# Side-chain replacements in a nanobody against UPF0235 protein E3J82_03340

The target is UPF0235 protein E3J82_03340 from a Thorarchaeota archaeon.

Target sequence: MCPTYMSKMVVEDTADGVLLRVVVKPKSRTRTFIAEIGVESVNLNLRAPAREGKANAELLKRVAKLLKLSTADVVLVSGSKSRDKTLLIRGVMADRVLGALQAVKNNK

Starting nanobody, numbered sequentially along the chain: DVQLQASGGGSVQAGGSLRLSCVASQNLTDDNIVGWYRQVPGSQRERVALIIGDYTEYAGSVEGRFTISRDNAKNSIYLQMNNLKPEDSAVYYCRARYGRYYWGQGTQVTVSS

Predicted complex (target, then binder):
Amino acid sequence: MCPTYMSKMVVEDTADGVLLRVVVKPKSRTRTFIAEIGVESVNLNLRAPAREGKANAELLKRVAKLLKLSTADVVLVSGSKSRDKTLLIRGVMADRVLGALQAVKNNK
Amino acid sequence: DVQLQASGGGSVQAGGSLRLSCVASQNLTDDNIVGWYRQVPGSQRERVALIIGDYTEYAGSVEGRFTISRDNAKNSIYLQMNNLKPEDSAVYYCRARYGRYYWGQGTQVTVSS
């Protein structure tokens, strides 16, 4: 209950879905996708390099897969050239997004 | 801490226009989620408009009449309000995310018929 209130800074509901704040690490050697669910953002490990949109494409695909959504439902709205990114995840609510992230993190 | 200073409220006849301004004490970038909210006494604050990067969203009751914008060079967030109606009367607040969310002080908008 209390962690849900503190985690509001990671997600925010919108009319179109949920804004999710992430910090990505490209070219990561680890298999762990979710490195940390922080107070202000979720730290994610990506295998792809941070060039020619490859890391961004991997990010969208893996977030969509985690949430069992189409990649078309995950849109990068801010941070295309930055490790600090904001995603719009269409058609879902913040509690579903946060719950799915925590479930995946806790299984590892 | 971030301070947000909202201004530009006032009284106007229905059909008129107002422009609200909100100045942030820290650098504003396209990565900051910024929005305008309004509150009528006895009700919860409702989101009127939101902008992050190129994404914008408006409450249905103001869509087509209100425009949110920002000028990062001036650390400023704006709400252009056109074709104002009496039901737009409220205290308006700006909000910005710099890690956590920060609120400006309210500015009163009063629209008379």

All structures and outcomes described here are computed, and none is measured.

## 1. L50→D/Y55→I

These CDR2 replacements give a large predicted loss. Binder L50 rests on target L19, while binder Y55 hydrogen-bonds to target D16 and lies against V77 and L88. The variant cannot be placed reliably. A charge beside leucine or the missing hydroxyl could be responsible.

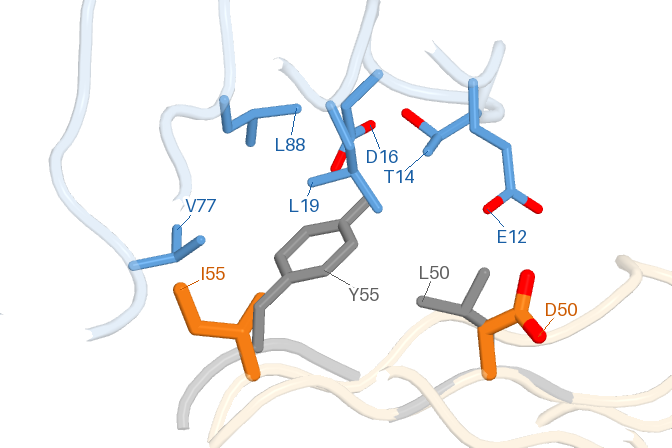
L50→D/Y55→I on the earlier pose near target D16, L19, V77 and L88, with old side chains gray, new ones orange and target residues blue. In every panel, a dashed line is a polar contact in that particular model; a bond that most other predictions lack is treated as absent in the text.

## 2. R97→P

Proline at this CDR3 position is predicted to be severely damaging. Binder R97 hydrogen-bonds to the backbone of target M9 and E40 and leans on R21. Proline cannot donate such bonds and restricts the loop, which may explain why no dependable pose emerges.

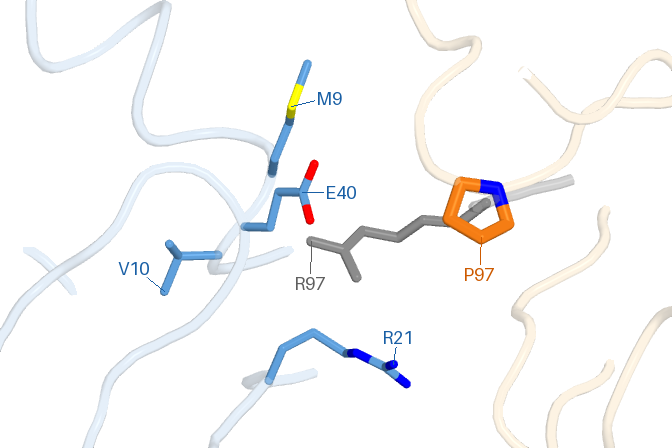
R97→P on the earlier pose, beside target M9, R21 and E40.

## 3. R97→E

Glutamate is also far inferior by the score, and its placement is uncertain. It removes a positive charge near target R21, but cannot donate the arginine's hydrogen bonds and may be repelled by target E40.

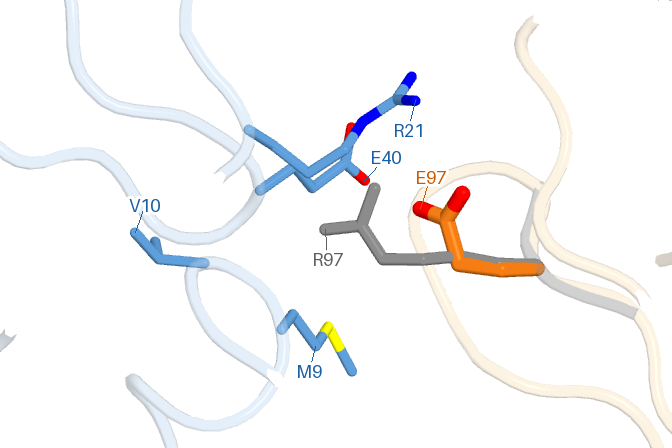
R97→E on the earlier pose, with target M9, R21 and E40.

## 4. D31→N/Y101→F

The pair yields a predicted gain and becomes the current lead. In CDR1, N31 keeps the aspartate's hydrogen bonds to target R21 and S78 and adds one to the D84 backbone, plausibly because an amide can donate. In CDR3, F101 gives up the tyrosine's bond to target E12 and only grazes the surface.

Binder D30 and D54 also gain backbone bonds to target S78 and V77, respectively, and binder R100 forms a salt bridge with target E40. Neither replacement can be credited separately.

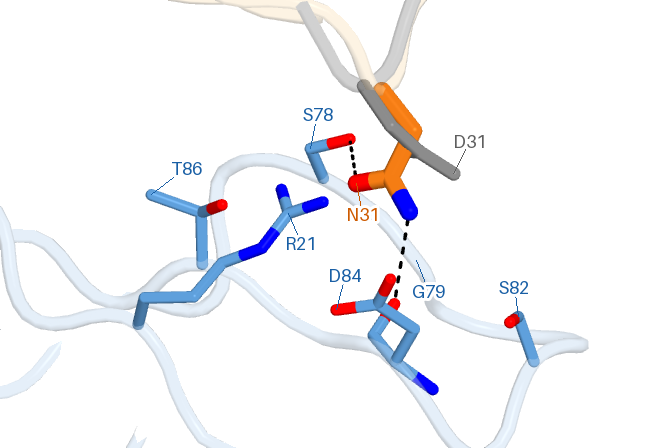
D31→N among target R21, S78 and D84.

## 5. N31→W

A large predicted loss follows, with no trustworthy pose. The indole is probably too bulky for the polar site where binder N31 bonds to target R21, S78 and D84.

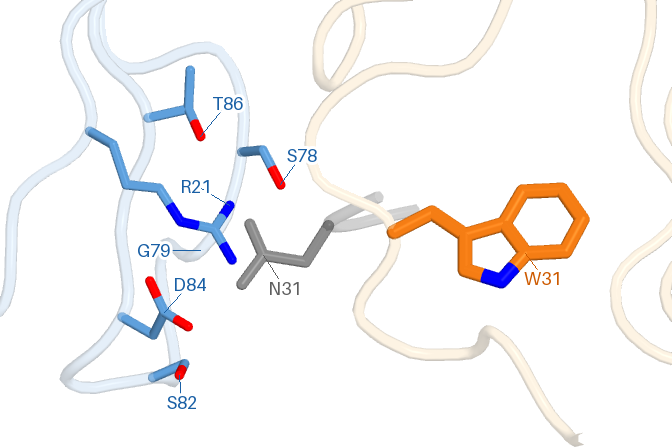
N31→W on the earlier pose, near target R21, S78 and D84.

## 6. E57→L

This CDR2 replacement is predicted to be highly damaging. Binder E57 lies against target T14 and A15 and hydrogen-bonds to the A15 backbone. A leucine side chain offers no such bond, which may matter in this lead, and the modelled docking becomes unreliable.

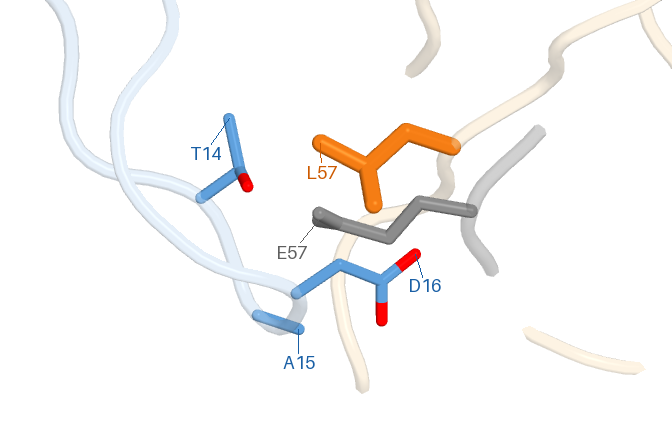
E57→L beside target T14, A15 and D16.

## 7. D30→G

The design is far inferior by the score. Binder residue 30 keeps its backbone bond to target S78, although the distant salt bridge between binder R100 and target E40 disappears. Local contacts do not explain the loss; glycine may loosen CDR1.

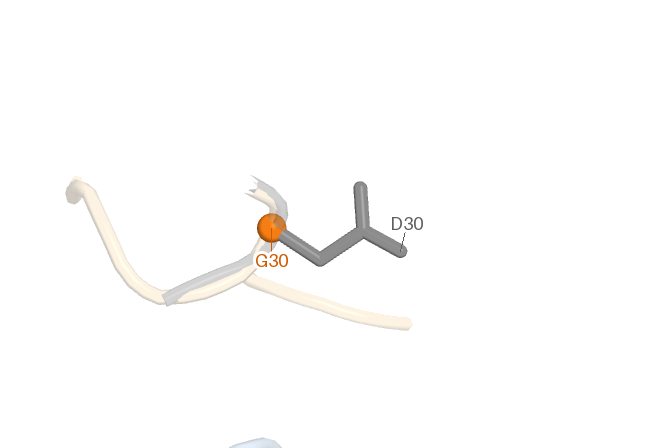
D30→G, with no target residue near enough to be drawn.

## 8. N31→L

Leucine brings a large predicted loss and no credible pose. It is close to asparagine in size, so bulk seems an insufficient explanation. The amide's hydrogen bonding near target S78 and D84 probably matters.

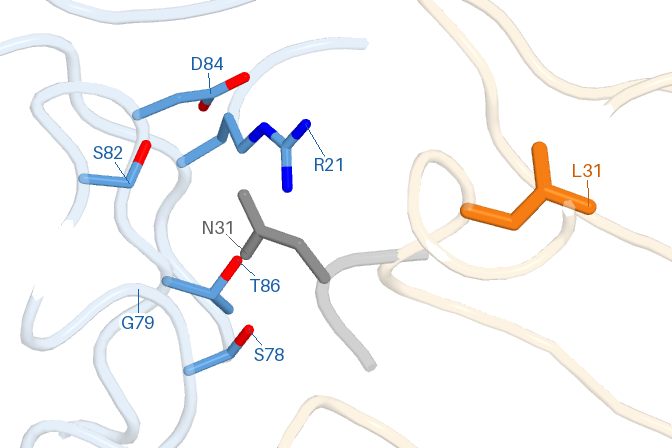
N31→L on the earlier pose, with target R21, S78 and D84.

## 9. L50→F

Phenylalanine is inferior to the current lead by the score. It keeps the contact with target L19 and reaches T14, but binder D30, D54 and Y55 lose their bonds to target S78, V77 and T14, respectively. Binder E57 also approaches the like-charged target D16. The larger ring may displace its neighbors.

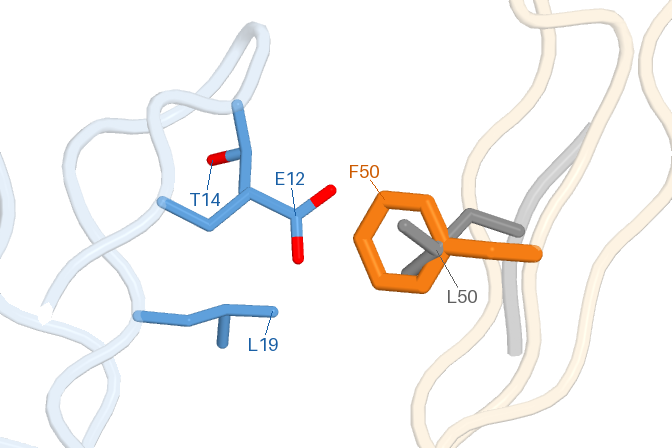
L50→F next to target T14 and L19.

## 10. Y98→R

This CDR3 replacement is predicted to be advantageous and is carried forward. Neither side chain contacts the target consistently, so the effect is presumably indirect. Binder N31 gains contacts with target S78 and T86, and binder R97 bonds to the target K8 backbone. Meanwhile, binder Y37, L50 and I52 lose contacts with target E12, L19 and V77, respectively.

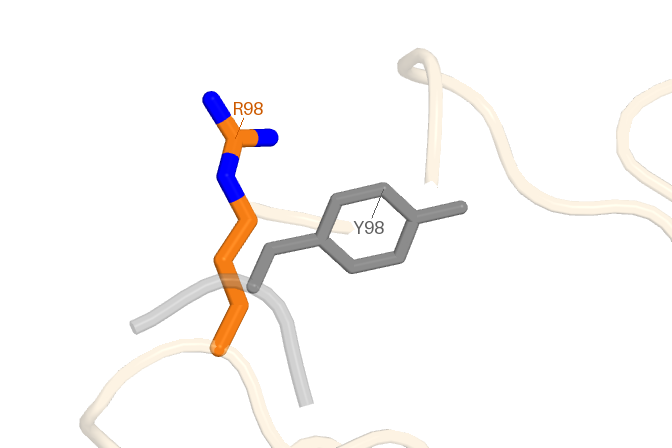
Y98→R, with no target residue within drawing range.

## 11. N31→K

The result is a large predicted loss. Binder N31 bonds to target R21, S78, D84 and T86, whereas lysine merely brushes this region, and binder Y55 loses its bond to target T14. Together with tryptophan and leucine, this suggests that the site favors a short, neutral, polar side chain.

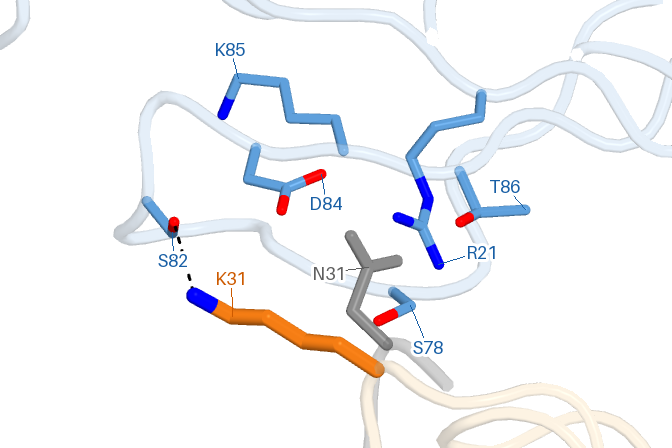
N31→K near target R21, S78, D84 and T86.

## 12. D30→Y/Y55→H/E57→D

This combination falls far below the current lead by the score and has no reliable pose. Histidine may fail to reproduce binder Y55's bonds to target T14 and D16, and aspartate may be too short to reach the target A15 backbone. Tyrosine adds bulk where binder D30 bonds to target S78. Their contributions cannot be separated.

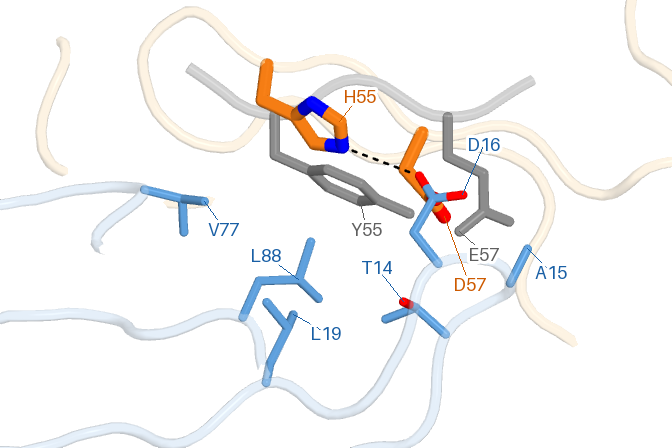
Y55→H/E57→D with target T14, A15, D16 and L88.

## 13. I52→V

A predicted gain makes this design the current lead. The CDR2 valine retains the isoleucine's packing against target L19 and T86 but no longer touches S78. With no new contact to account for the gain, an easier fit for the smaller side chain is only a conjecture.

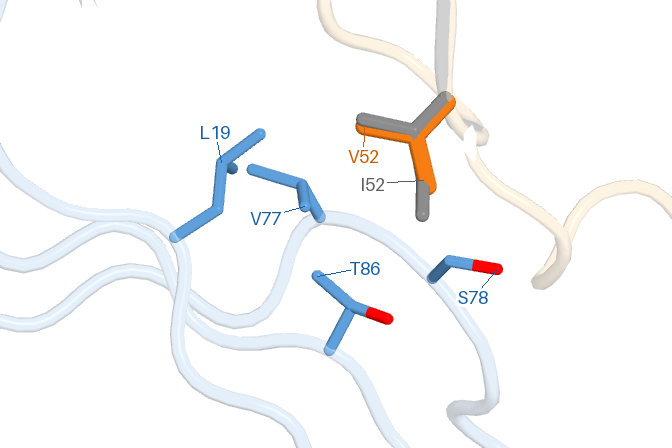
I52→V against target L19, S78 and T86.

## 14. R97→W

Tryptophan is predicted to be severely damaging. In the current lead, binder R97 forms a salt bridge with target E12 and bonds to the backbone of M9 and V11. The variant has no convincing pose, suggesting that this arrangement depends on those polar contacts.

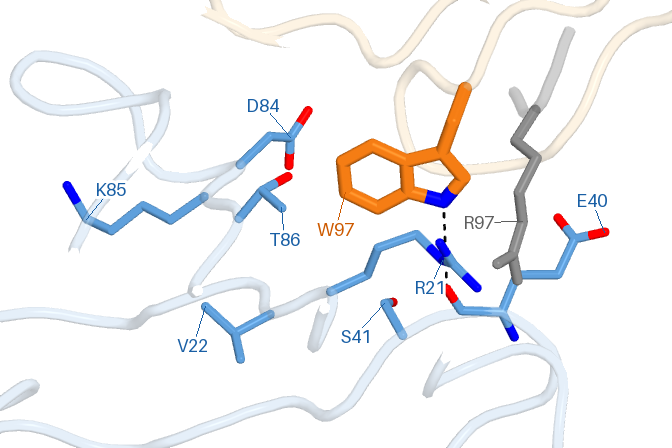
R97→W near target R21, V22, E40 and K85.

## 15. V34→D/E57→L/R97→W

Together these replacements give a predicted gain, and the design becomes the current lead. The pose shifts. In CDR1, D34 forms a salt bridge with target R21, where valine had no stable contact. Binder W97 lies against target R21, V22, V23, D84 and K85 and bonds to the E40 backbone. Binder L57 keeps only the T14 contact. Binder F101 now touches target R21, while binder N31 loses its bonds to target R21 and D84.

E57→L and R97→W each gave a large predicted loss alone in earlier leads, so their value appears to depend on context. D34 may secure a pose that accommodates the indole, but no design tests it separately.

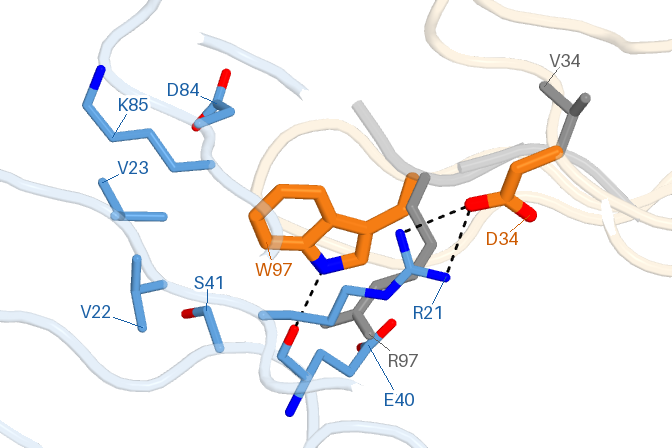
V34→D/R97→W near target R21, V23, E40 and K85, with the old binder laid onto the new pose.

## 16. Y55→R

Arginine is predicted to be tolerated, with essentially no change, and the current lead stands. It trades the tyrosine's hydrogen bonds to target T14 and D16 for a salt bridge with D16, and lies along V77 and L88. The nearby positive charge of target R90 may offset the benefit.

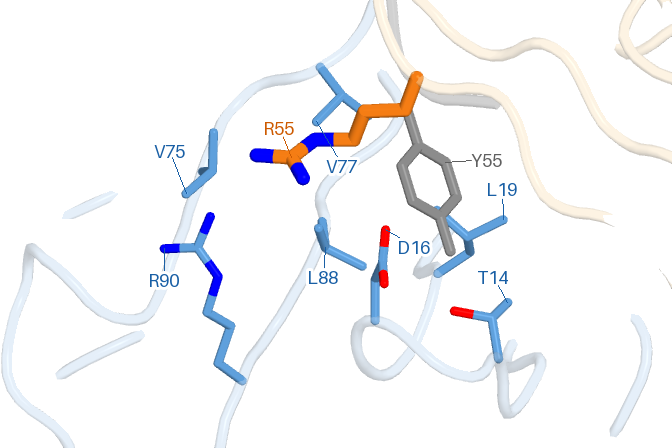
Y55→R among target D16, V77, L88 and R90.

## What the predictions favor

Design 15 is the best overall, far superior to the start by the score and with a confidently modelled interface. It carries D31→N/V34→D/I52→V/E57→L/R97→W/Y98→R/Y101→F.

Final sequence: DVQLQASGGGSVQAGGSLRLSCVASQNLTDNNIDGWYRQVPGSQRERVALIVGDYTLYAGSVEGRFTISRDNAKNSIYLQMNNLKPEDSAVYYCRAWRGRFYWGQGTQVTVSS

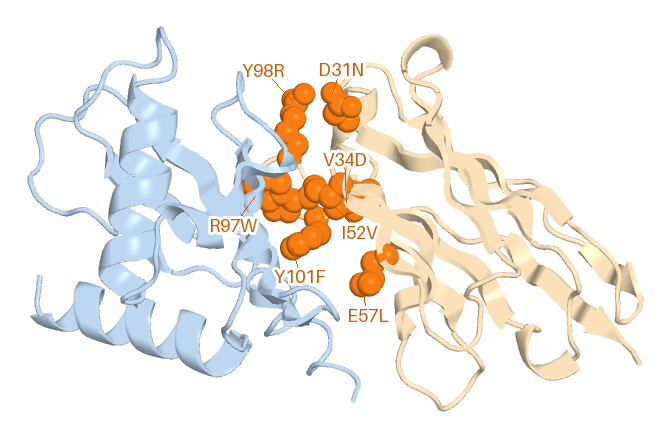
The final complex, with the target pale blue, the binder pale orange and side chains that differ from the start as orange spheres.

The predictions favor complementary charges on the target's strands: an acid at binder position 34 for target R21, and arginines at binder 47 and 95, supported by Y37, for target E12. In that setting, binder W97 covers the patch around target V22, V23 and K85, while binder F101 and W103 meet target M9.

In CDR2, they favor a small branched residue at 52 against target T86 and leucine over phenylalanine at 50. Tyrosine or arginine at 55 can both bond to target D16 and pack against L88. Away from the main final contacts, arginine is preferred at binder 98, and asparagine is the best-supported choice at 31.

In the leads tested, the predictions disfavor glycine at binder 30, large or nonpolar residues at 31, and proline or glutamate at 97. L57 and W97 are favored only together with D34, and neither should be assumed to transfer alone.